# Mutations in a nanobody against a DUF1697 protein

The starting design was a 120-residue nanobody modelled against a DUF1697 domain-containing protein from a Candidatus Bathyarchaeota archaeon.

Target: MATYIAMLRGINVSGHKTIKMQDLRTLCNKLGYRNVQTYVQSGNIVFETRKGTPANLSKQISKAIHDAYGFDVPAFIRTLEEMQRIISANPFLKEKNIDQSKLHVTFLSETPQADSLRELGKVPAGQDRFHTVHNEIYLHCPNGYGRTKLSNTMIEKTLSVAATTRNWRTSNTLLEIASTRTTEKN

Starting design: EVQLVESGGGLVQPGGSLRLSCTTSTSIFRFYVMGWYRQAPGKQRELVASILSSGTTKYADSMKGRFTISRDNARNTVFLEMNNLTTEDTAVYYCNADREDGTDDYERYWGQGTQVTVSS

Here is the predicted structure of the unmutated complex.
């Protein structure tokens, strides 16, 4: 048994692609996942299952959603160990006085090509900054994510991969949920 | 961050009409799903209508045929035309903006709300 974090892209957006979190938990239980817990309406899922590849787990979840609801939802899978590395590796945390409420992580479906990353660097982003580490892009949006041009859609188009973004608080909360369940004490 | 400025609410007689509008401060308005929600006294906030950047709309079942949502991407404005109003439509109406591409930490922006009162 291993612990996984799944992040859904683009559900529950003003009545579009609507999934109740209780129904999402039920769907995951029917897939045979154990200790299923969801966090907030954007579709973050922490669960346990026998070891599988992230790609296979992603396909299982997306197919189950499509079969139940008739729409396509990409799912992004990280292991507990991957999430630990992702949280610890945020380069913006090395900056003094960084406002952590302005930090985000964009999770990629696969490793982007170097040429595509250079093209992303040319996107006019104003005061917004990014650093790419493996399959993650760390964002610093001093004026808030709501005004950034470094959207999932822009990143996906430029990098030719799928992408989903979470703020820093949510990213840390998902790690906390995944870590504390291994103790079963809280 | 993103500000939403609503107008058009007020007092109207049953059978009357109102047009709500909401203007947003963001230059990337075309990436947002825009919507109207309402909250009547003692009830939870409920979706009235929403509209994608493409113009694709969604309406709560009780609103079909009486209300029309539309948007003007050039002016960063969303509208709700409300016709044949009844006292059941009395509520505070809220403009809402969600990133259409799905910022999966659920960043949604709300206006202050505008009161619509339908009274004879």
């Amino acid at each position: 048994m291993a612990t996984y974090i799944a992040m859904l892209r683009g559900i529950n957006v003003s009545g579009h692609k609507t999934i109740k979190m209780q129904d999402l938990r039920t769907l995951c239980n029917k897939l045979g996942y154990r200790n299923v817990q969801t966090y907030v309406q954007s579709g973050n899922i922490v669960f346990e299952t026998r070891k599988g590849t992230p790609a296979n787990l992603s396909k299982q979840i997306s197919k189950a959603i499509h079969d139940a609801y008739g729409f396509d939802v990409p799912a992004f899978i990280r292991t507990l160990e991957e999430m630990q590395r992702i949280i610890s590796a945020n380069p913006f945390l090395k900056e003094k006085n960084i406002d952590q409420s302005k930090l985000h992580v964009t999770f990629l479906s696969e490793t982007p090509q170097a040429d595509s990353l250079r093209e992303l660097g040319k996107v006019p982003a104003g005061q917004d900054r990014f650093h790419t580490v493996h399959n993650e892009i760390y964002l610093h949006c001093p004026n808030g994510y709501g005004r950034t041009k470094l959207s999932n859609t822009m990143i996906e188009k430029t990098l030719s991969v799928a992408a989903t973004t979470r703020n820093w608080r949510t990213s840390n909360t998902l790690l906390e949920i995944a870590s504390t369940r291994t103790t079963e004490k809280n | 961050e993103v500000q939403l400025v609503e107008s058009g609410g007020g007092l109207v007689q049953p059978g009357g009409s109102l047009r709500l509008s909401c203007t947003t401060s963001t230059s990337i308005f075309r990436f947002y799903v825009m919507g109207w929600y309402r909250q009547a006294p003692g009830k939870q906030r409920e979706l009235v209508a929403s509209i994608l950047s493409s113009g694709t709309t969604k309406y709560a079942d009780s609103m079909k045929g009486r209300f029309t949502i539309s948007r003007d991407n050039a002016r960063n404005t969303v509208f709700l035309e409300m016709n044949n109003l009844t006292t059941e439509d009395t509520a505070v109406y809220y403009c809402n903006a969600d990133r259409e591409d799905g910022t999966d930490d659920y960043e949604r922006y709300w206006g202050q709300g505008t009161q619509v009162t339908v009274s004879s």

The binder's Val33, CDR2, Asn96 and Asp98 gathered around the target's Val13–His16 loop. CDR1 and Arg99 met a second target loop, Tyr145–Arg147, while more of CDR3 reached target Thr165–Asn167. Numbering runs sequentially along each chain. All structures and outcomes here came from prediction, not measurement.

## Asparagine 96 to aspartate

Asn96 in CDR3 hydrogen-bonded to target Ser14. With aspartate there, predicted affinity declined from the starting design, which remained the working design. The mutant could not be placed reliably, but a negative charge beside the binder's Asp98 may have been unfavorable.

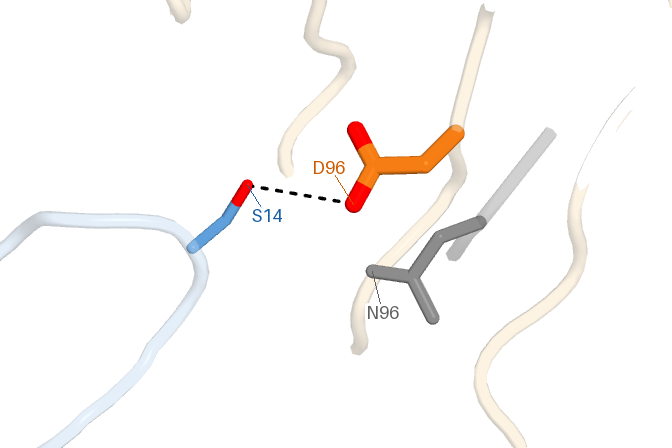
Asparagine 96 to aspartate, with the old side chain gray, the new one orange and target Ser14 blue. These views use one predicted model apiece and draw its polar contacts as dashes; the text goes by what most predictions agree on, which may be fewer bonds.

## Tyrosine 32 to glutamine, glutamate 100 to aspartate

Tyr32 in CDR1 lay against target Gly146 and hydrogen-bonded to its backbone; Glu100 in CDR3 grazed target Val13. Together, the mutations sharply reduced predicted binding and were dropped. No dependable pose emerged. Losing the aromatic ring is a plausible cause, though neither change was tested alone.

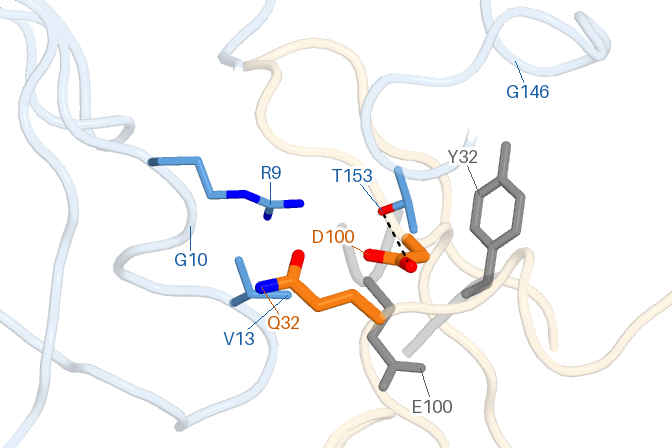
Tyrosine 32 to glutamine and glutamate 100 to aspartate, with target Val13 and Gly146.

## Serine 50 to aspartate, glycine 102 to aspartate

Ser50 in CDR2 hydrogen-bonded to the target's His16 and Ser14 backbone; Gly102 in CDR3 brushed target residues including Val13. This mutant was predicted to hold on far more loosely than the working design. Its placement was uncertain, and either aspartate may have added unwelcome bulk or charge.

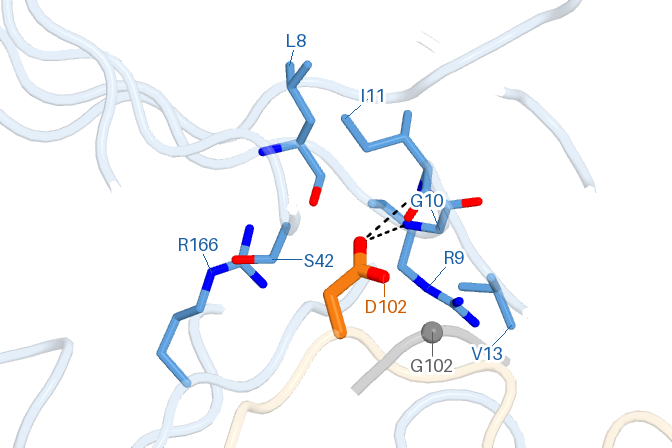
Glycine 102 to aspartate, with target Arg9, Val13 and Arg166.

## Tyrosine 106 to phenylalanine

Tyr106 in CDR3 rested against target Gln41. Removing its hydroxyl left modelled engagement comparable, and tyrosine stayed. Phenylalanine made no lasting target contact, suggesting that this packing contributed little.

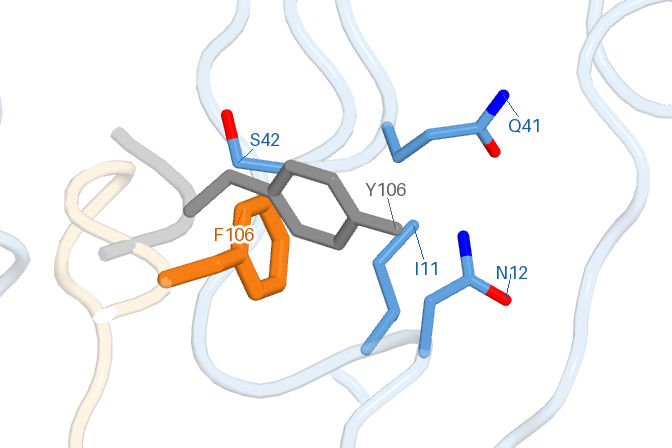
Tyrosine 106 to phenylalanine, with target Gln41 and Ser42.

## Phenylalanine 31 to leucine, aspartate 98 to glutamate

Phe31 in CDR1 had no consistent target contact; Asp98 in CDR3 touched target Val13 and hydrogen-bonded to Ser14. In silico, the pair looked like a large upgrade and entered the working design.

Leu31 packed against target Ser151, and Glu98 kept a bond to target Ser14, although Asn96 lost its own. The binder's Arg99 gained contacts with target Gly146 and Thr148, as did Asp101 with target Tyr145. The two mutations may have settled CDR3 against this second loop, but their shares could not be separated.

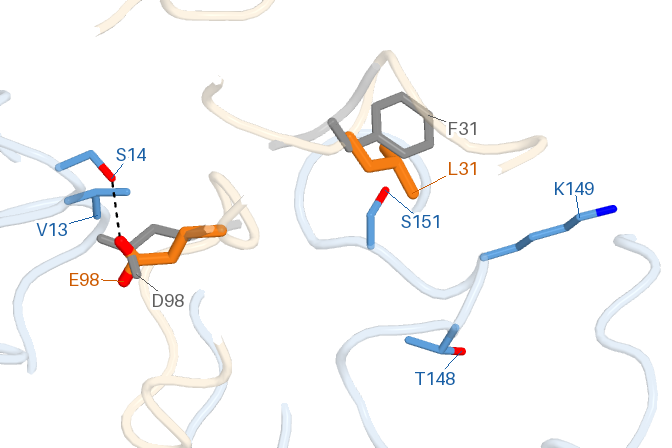
Phenylalanine 31 to leucine and aspartate 98 to glutamate, with target Ser14 and Ser151.

## Aspartate 104 to asparagine

Asp104 in CDR3 now lay against target Arg166 and hydrogen-bonded to target Asn167 and Thr170. With asparagine, predicted affinity fell steeply, so aspartate stayed. Asn104 only skimmed target Ile11–Val13 and Ser42. The negative charge had probably anchored the loop beside the arginine.

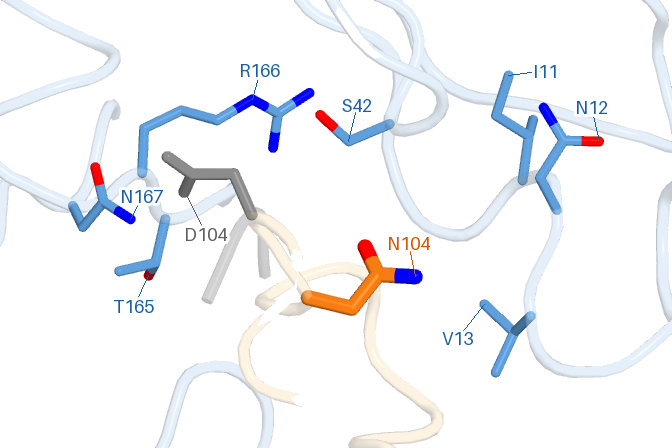
Aspartate 104 to asparagine, with target Ser42, Arg166 and Asn167.

## Threonine 56 to serine, arginine 108 to glutamate

Thr56 in CDR2 and Arg108 in CDR3 scarcely reached target His16 and Ser14, respectively. The mutations greatly reduced expected binding and were discarded. No reliable pose resulted, and such faint contacts do not explain the loss.

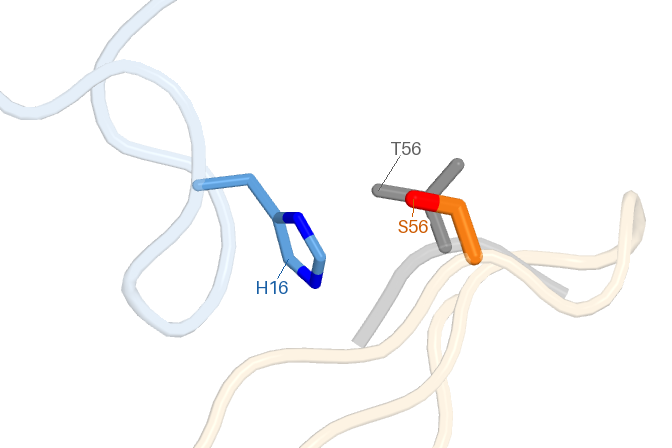
Threonine 56 to serine, with target His16.

## Serine 50 to threonine, leucine 52 to isoleucine

In CDR2, Ser50 bonded to target Ser14 and His16, and Leu52 leaned on that histidine. The mutant's predicted grip was far looser than the working design's, with no well-defined pose. Both replacements branch near the backbone and may have crowded the target loop.

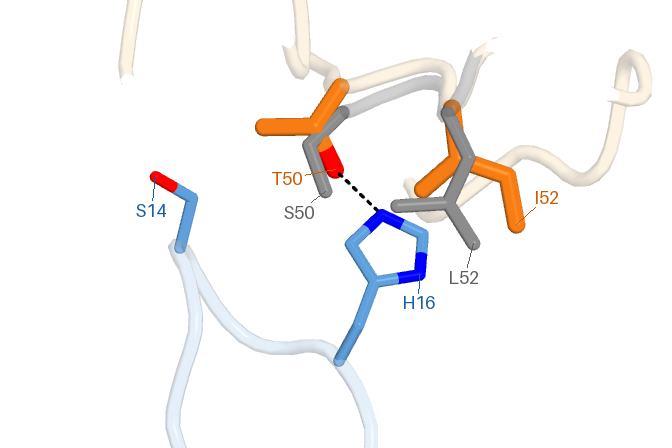
Serine 50 to threonine and leucine 52 to isoleucine, with target Ser14 and His16.

## Lysine 58 to leucine, glutamate 107 to threonine

Lys58 in CDR2 lay along target Gly15 and His16; Glu107 in CDR3 hydrogen-bonded to the target's Gly146 backbone. Modelled engagement was much reduced, and neither mutation was kept. Leu58 retained only Gly15, Thr107 hardly reached Gly146, and Arg99 lost contacts with target Gly146 and Thr148. A weakened hold on either loop could be responsible.

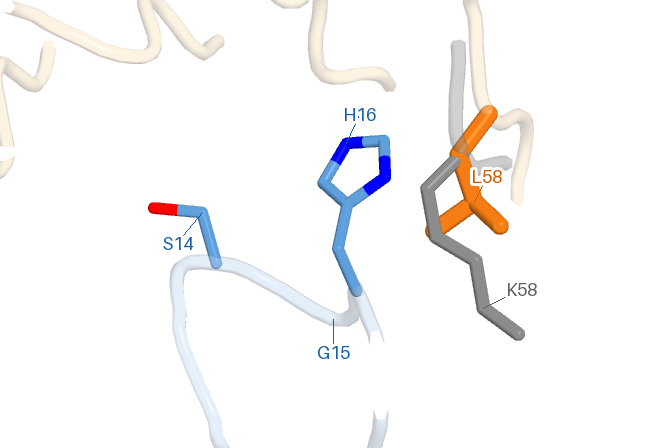
Lysine 58 to leucine, with target Gly15 and His16.

## Threonine 57 to serine, glutamate 98 to serine

Thr57 in CDR2 grazed target His16, while Glu98 hydrogen-bonded to target Ser14. Computationally, this mutant looked like a major downgrade and was set aside. Ser57 had no stable contact, Ser98 only brushed the target, and CDR1 lost packing against target Lys149 and Ser151. Serine may have been too short at position 98, though that change was not isolated.

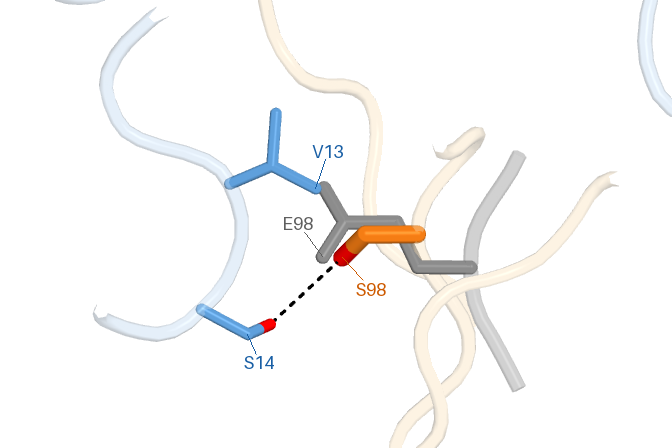
Glutamate 98 to serine, with target Val13 and Ser14.

## Isoleucine 51 to histidine, lysine 58 to leucine

In CDR2, Ile51 lightly touched target His16, and Lys58 covered target Gly15 and His16. Predicted affinity dropped far below the working design's, and no trustworthy pose remained. Position 51 usually faces the nanobody core, which histidine might disturb; leucine at 58 may also have contributed.

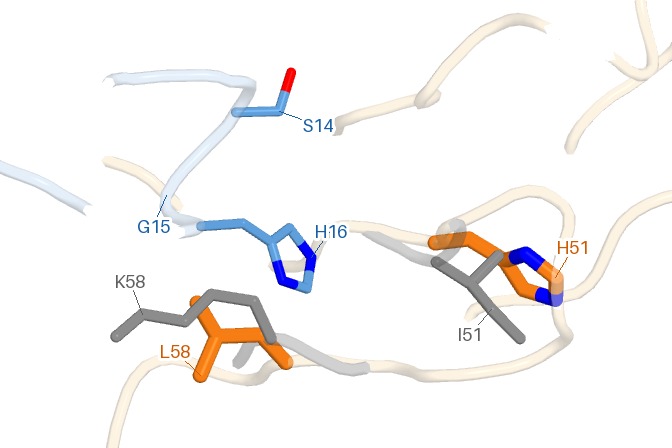
Isoleucine 51 to histidine and lysine 58 to leucine, with target Ser14–His16.

## Lysine 58 to tyrosine, tyrosine 106 to arginine

Lys58 contacted target Gly15 and His16, while Tyr106 now hydrogen-bonded to the target backbone at Gln41 and Ser42. The pair boosted predicted binding and was carried forward. Tyr58 kept both contacts, Arg106 barely met Gln41, and framework Leu47 gained packing against target Ser14. A closer fit around that loop may have outweighed the lost bonds, though neither mutation can be credited alone.

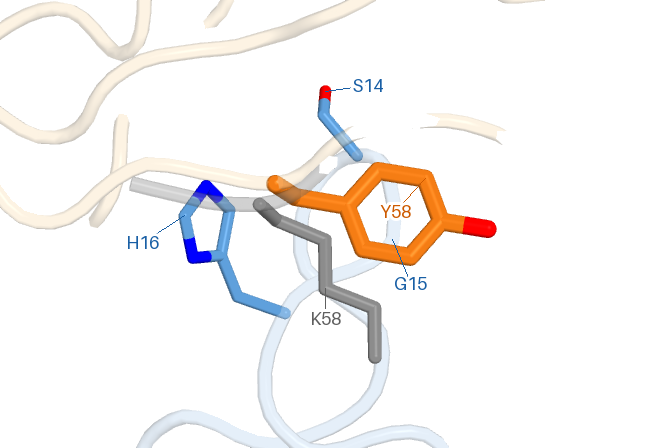
Lysine 58 to tyrosine, with target Ser14–His16.

## Tyrosine 109 to arginine

Tyr109 in CDR3 skimmed target Gly146 and Arg147. The mutant was predicted to hold on about as tightly as the working design and was not adopted. Arg109 only grazed Arg147, suggesting a peripheral position.

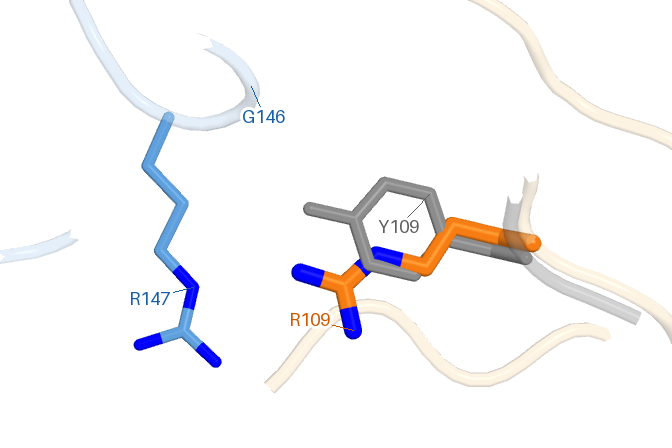
Tyrosine 109 to arginine, with target Gly146 and Arg147.

## Glycine 102 to glutamine

Gly102 in CDR3 made only glancing contact with target Ser42, Thr165 and Arg166. Glutamine improved modelled engagement and joined the working design. It packed against target Val13, and its backbone hydrogen-bonded to Arg166. A neutral side chain probably filled available space; the earlier aspartate here was charged and came with a second mutation.

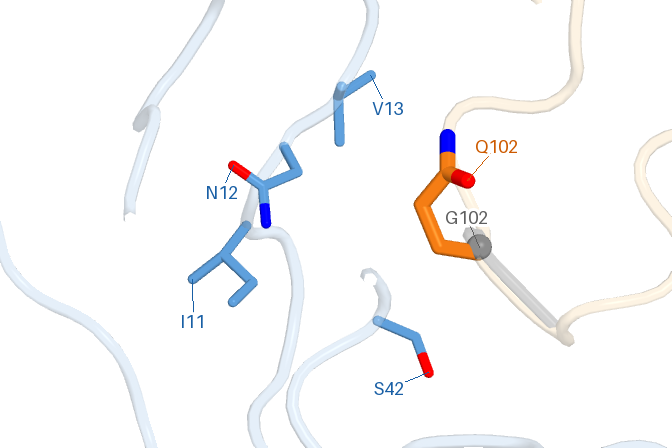
Glycine 102 to glutamine, with target Val13 and Ser42.

## Tyrosine 58 to serine

Tyr58 in CDR2 rested on target Gly15 and His16. In silico, serine looked like a wash, so tyrosine stayed. Ser58 still touched His16 and hydrogen-bonded to the Gly15 backbone, perhaps compensating for the missing ring.

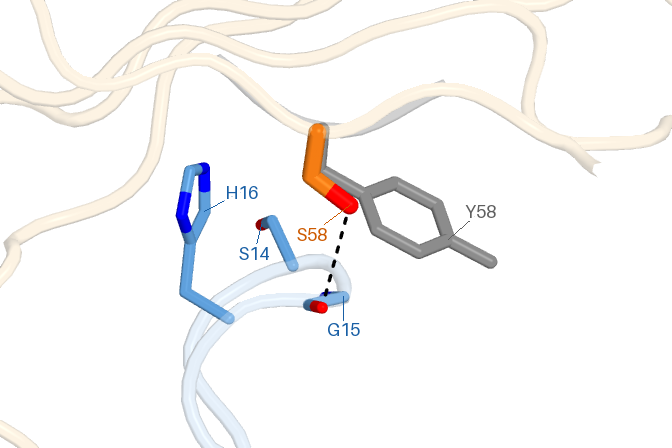
Tyrosine 58 to serine, with target Gly15 and His16.

## The resulting design

The best design carried Leu31, Tyr58, Glu98, Gln102 and Arg106. It was predicted to bind far better than the start, with a confidently modelled interface.

Final design: EVQLVESGGGLVQPGGSLRLSCTTSTSIFRLYVMGWYRQAPGKQRELVASILSSGTTYYADSMKGRFTISRDNARNTVFLEMNNLTTEDTAVYYCNAEREDQTDDRERYWGQGTQVTVSS

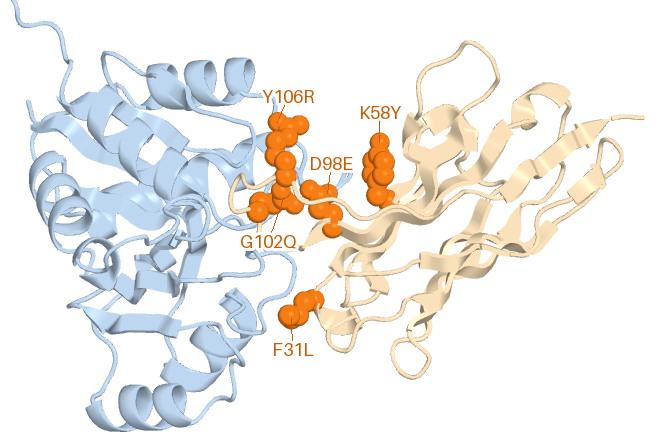
The final complex, with the target pale blue, the binder pale orange and mutated side chains as orange spheres.

## What the predictions favor

At the target's Val13–His16 loop, the predictions favor a binder with small, polar Ser50, hydrophobic Leu52, neutral Asn96 and Gln102, and Glu98 reaching target Ser14. Position 58 accepted tyrosine or serine, both hydroxyl-bearing. Along target Tyr145–Asn152, they favor packing from Leu31 and hydrogen bonds from Tyr32, Arg99, Asp101 and Glu107. Beside target Arg166, they favor a negative charge at binder position 104, which formed a salt bridge in the final design. Binder positions 106 and 109 appeared tolerant.

The clearest changes to avoid are neutralizing Asp104 and making Asn96 acidic. Paired mutations also argue, less directly, against enlarging Ser50, removing the Tyr32 ring, placing leucine at 58, or trading Glu98 or Glu107 for short, neutral side chains.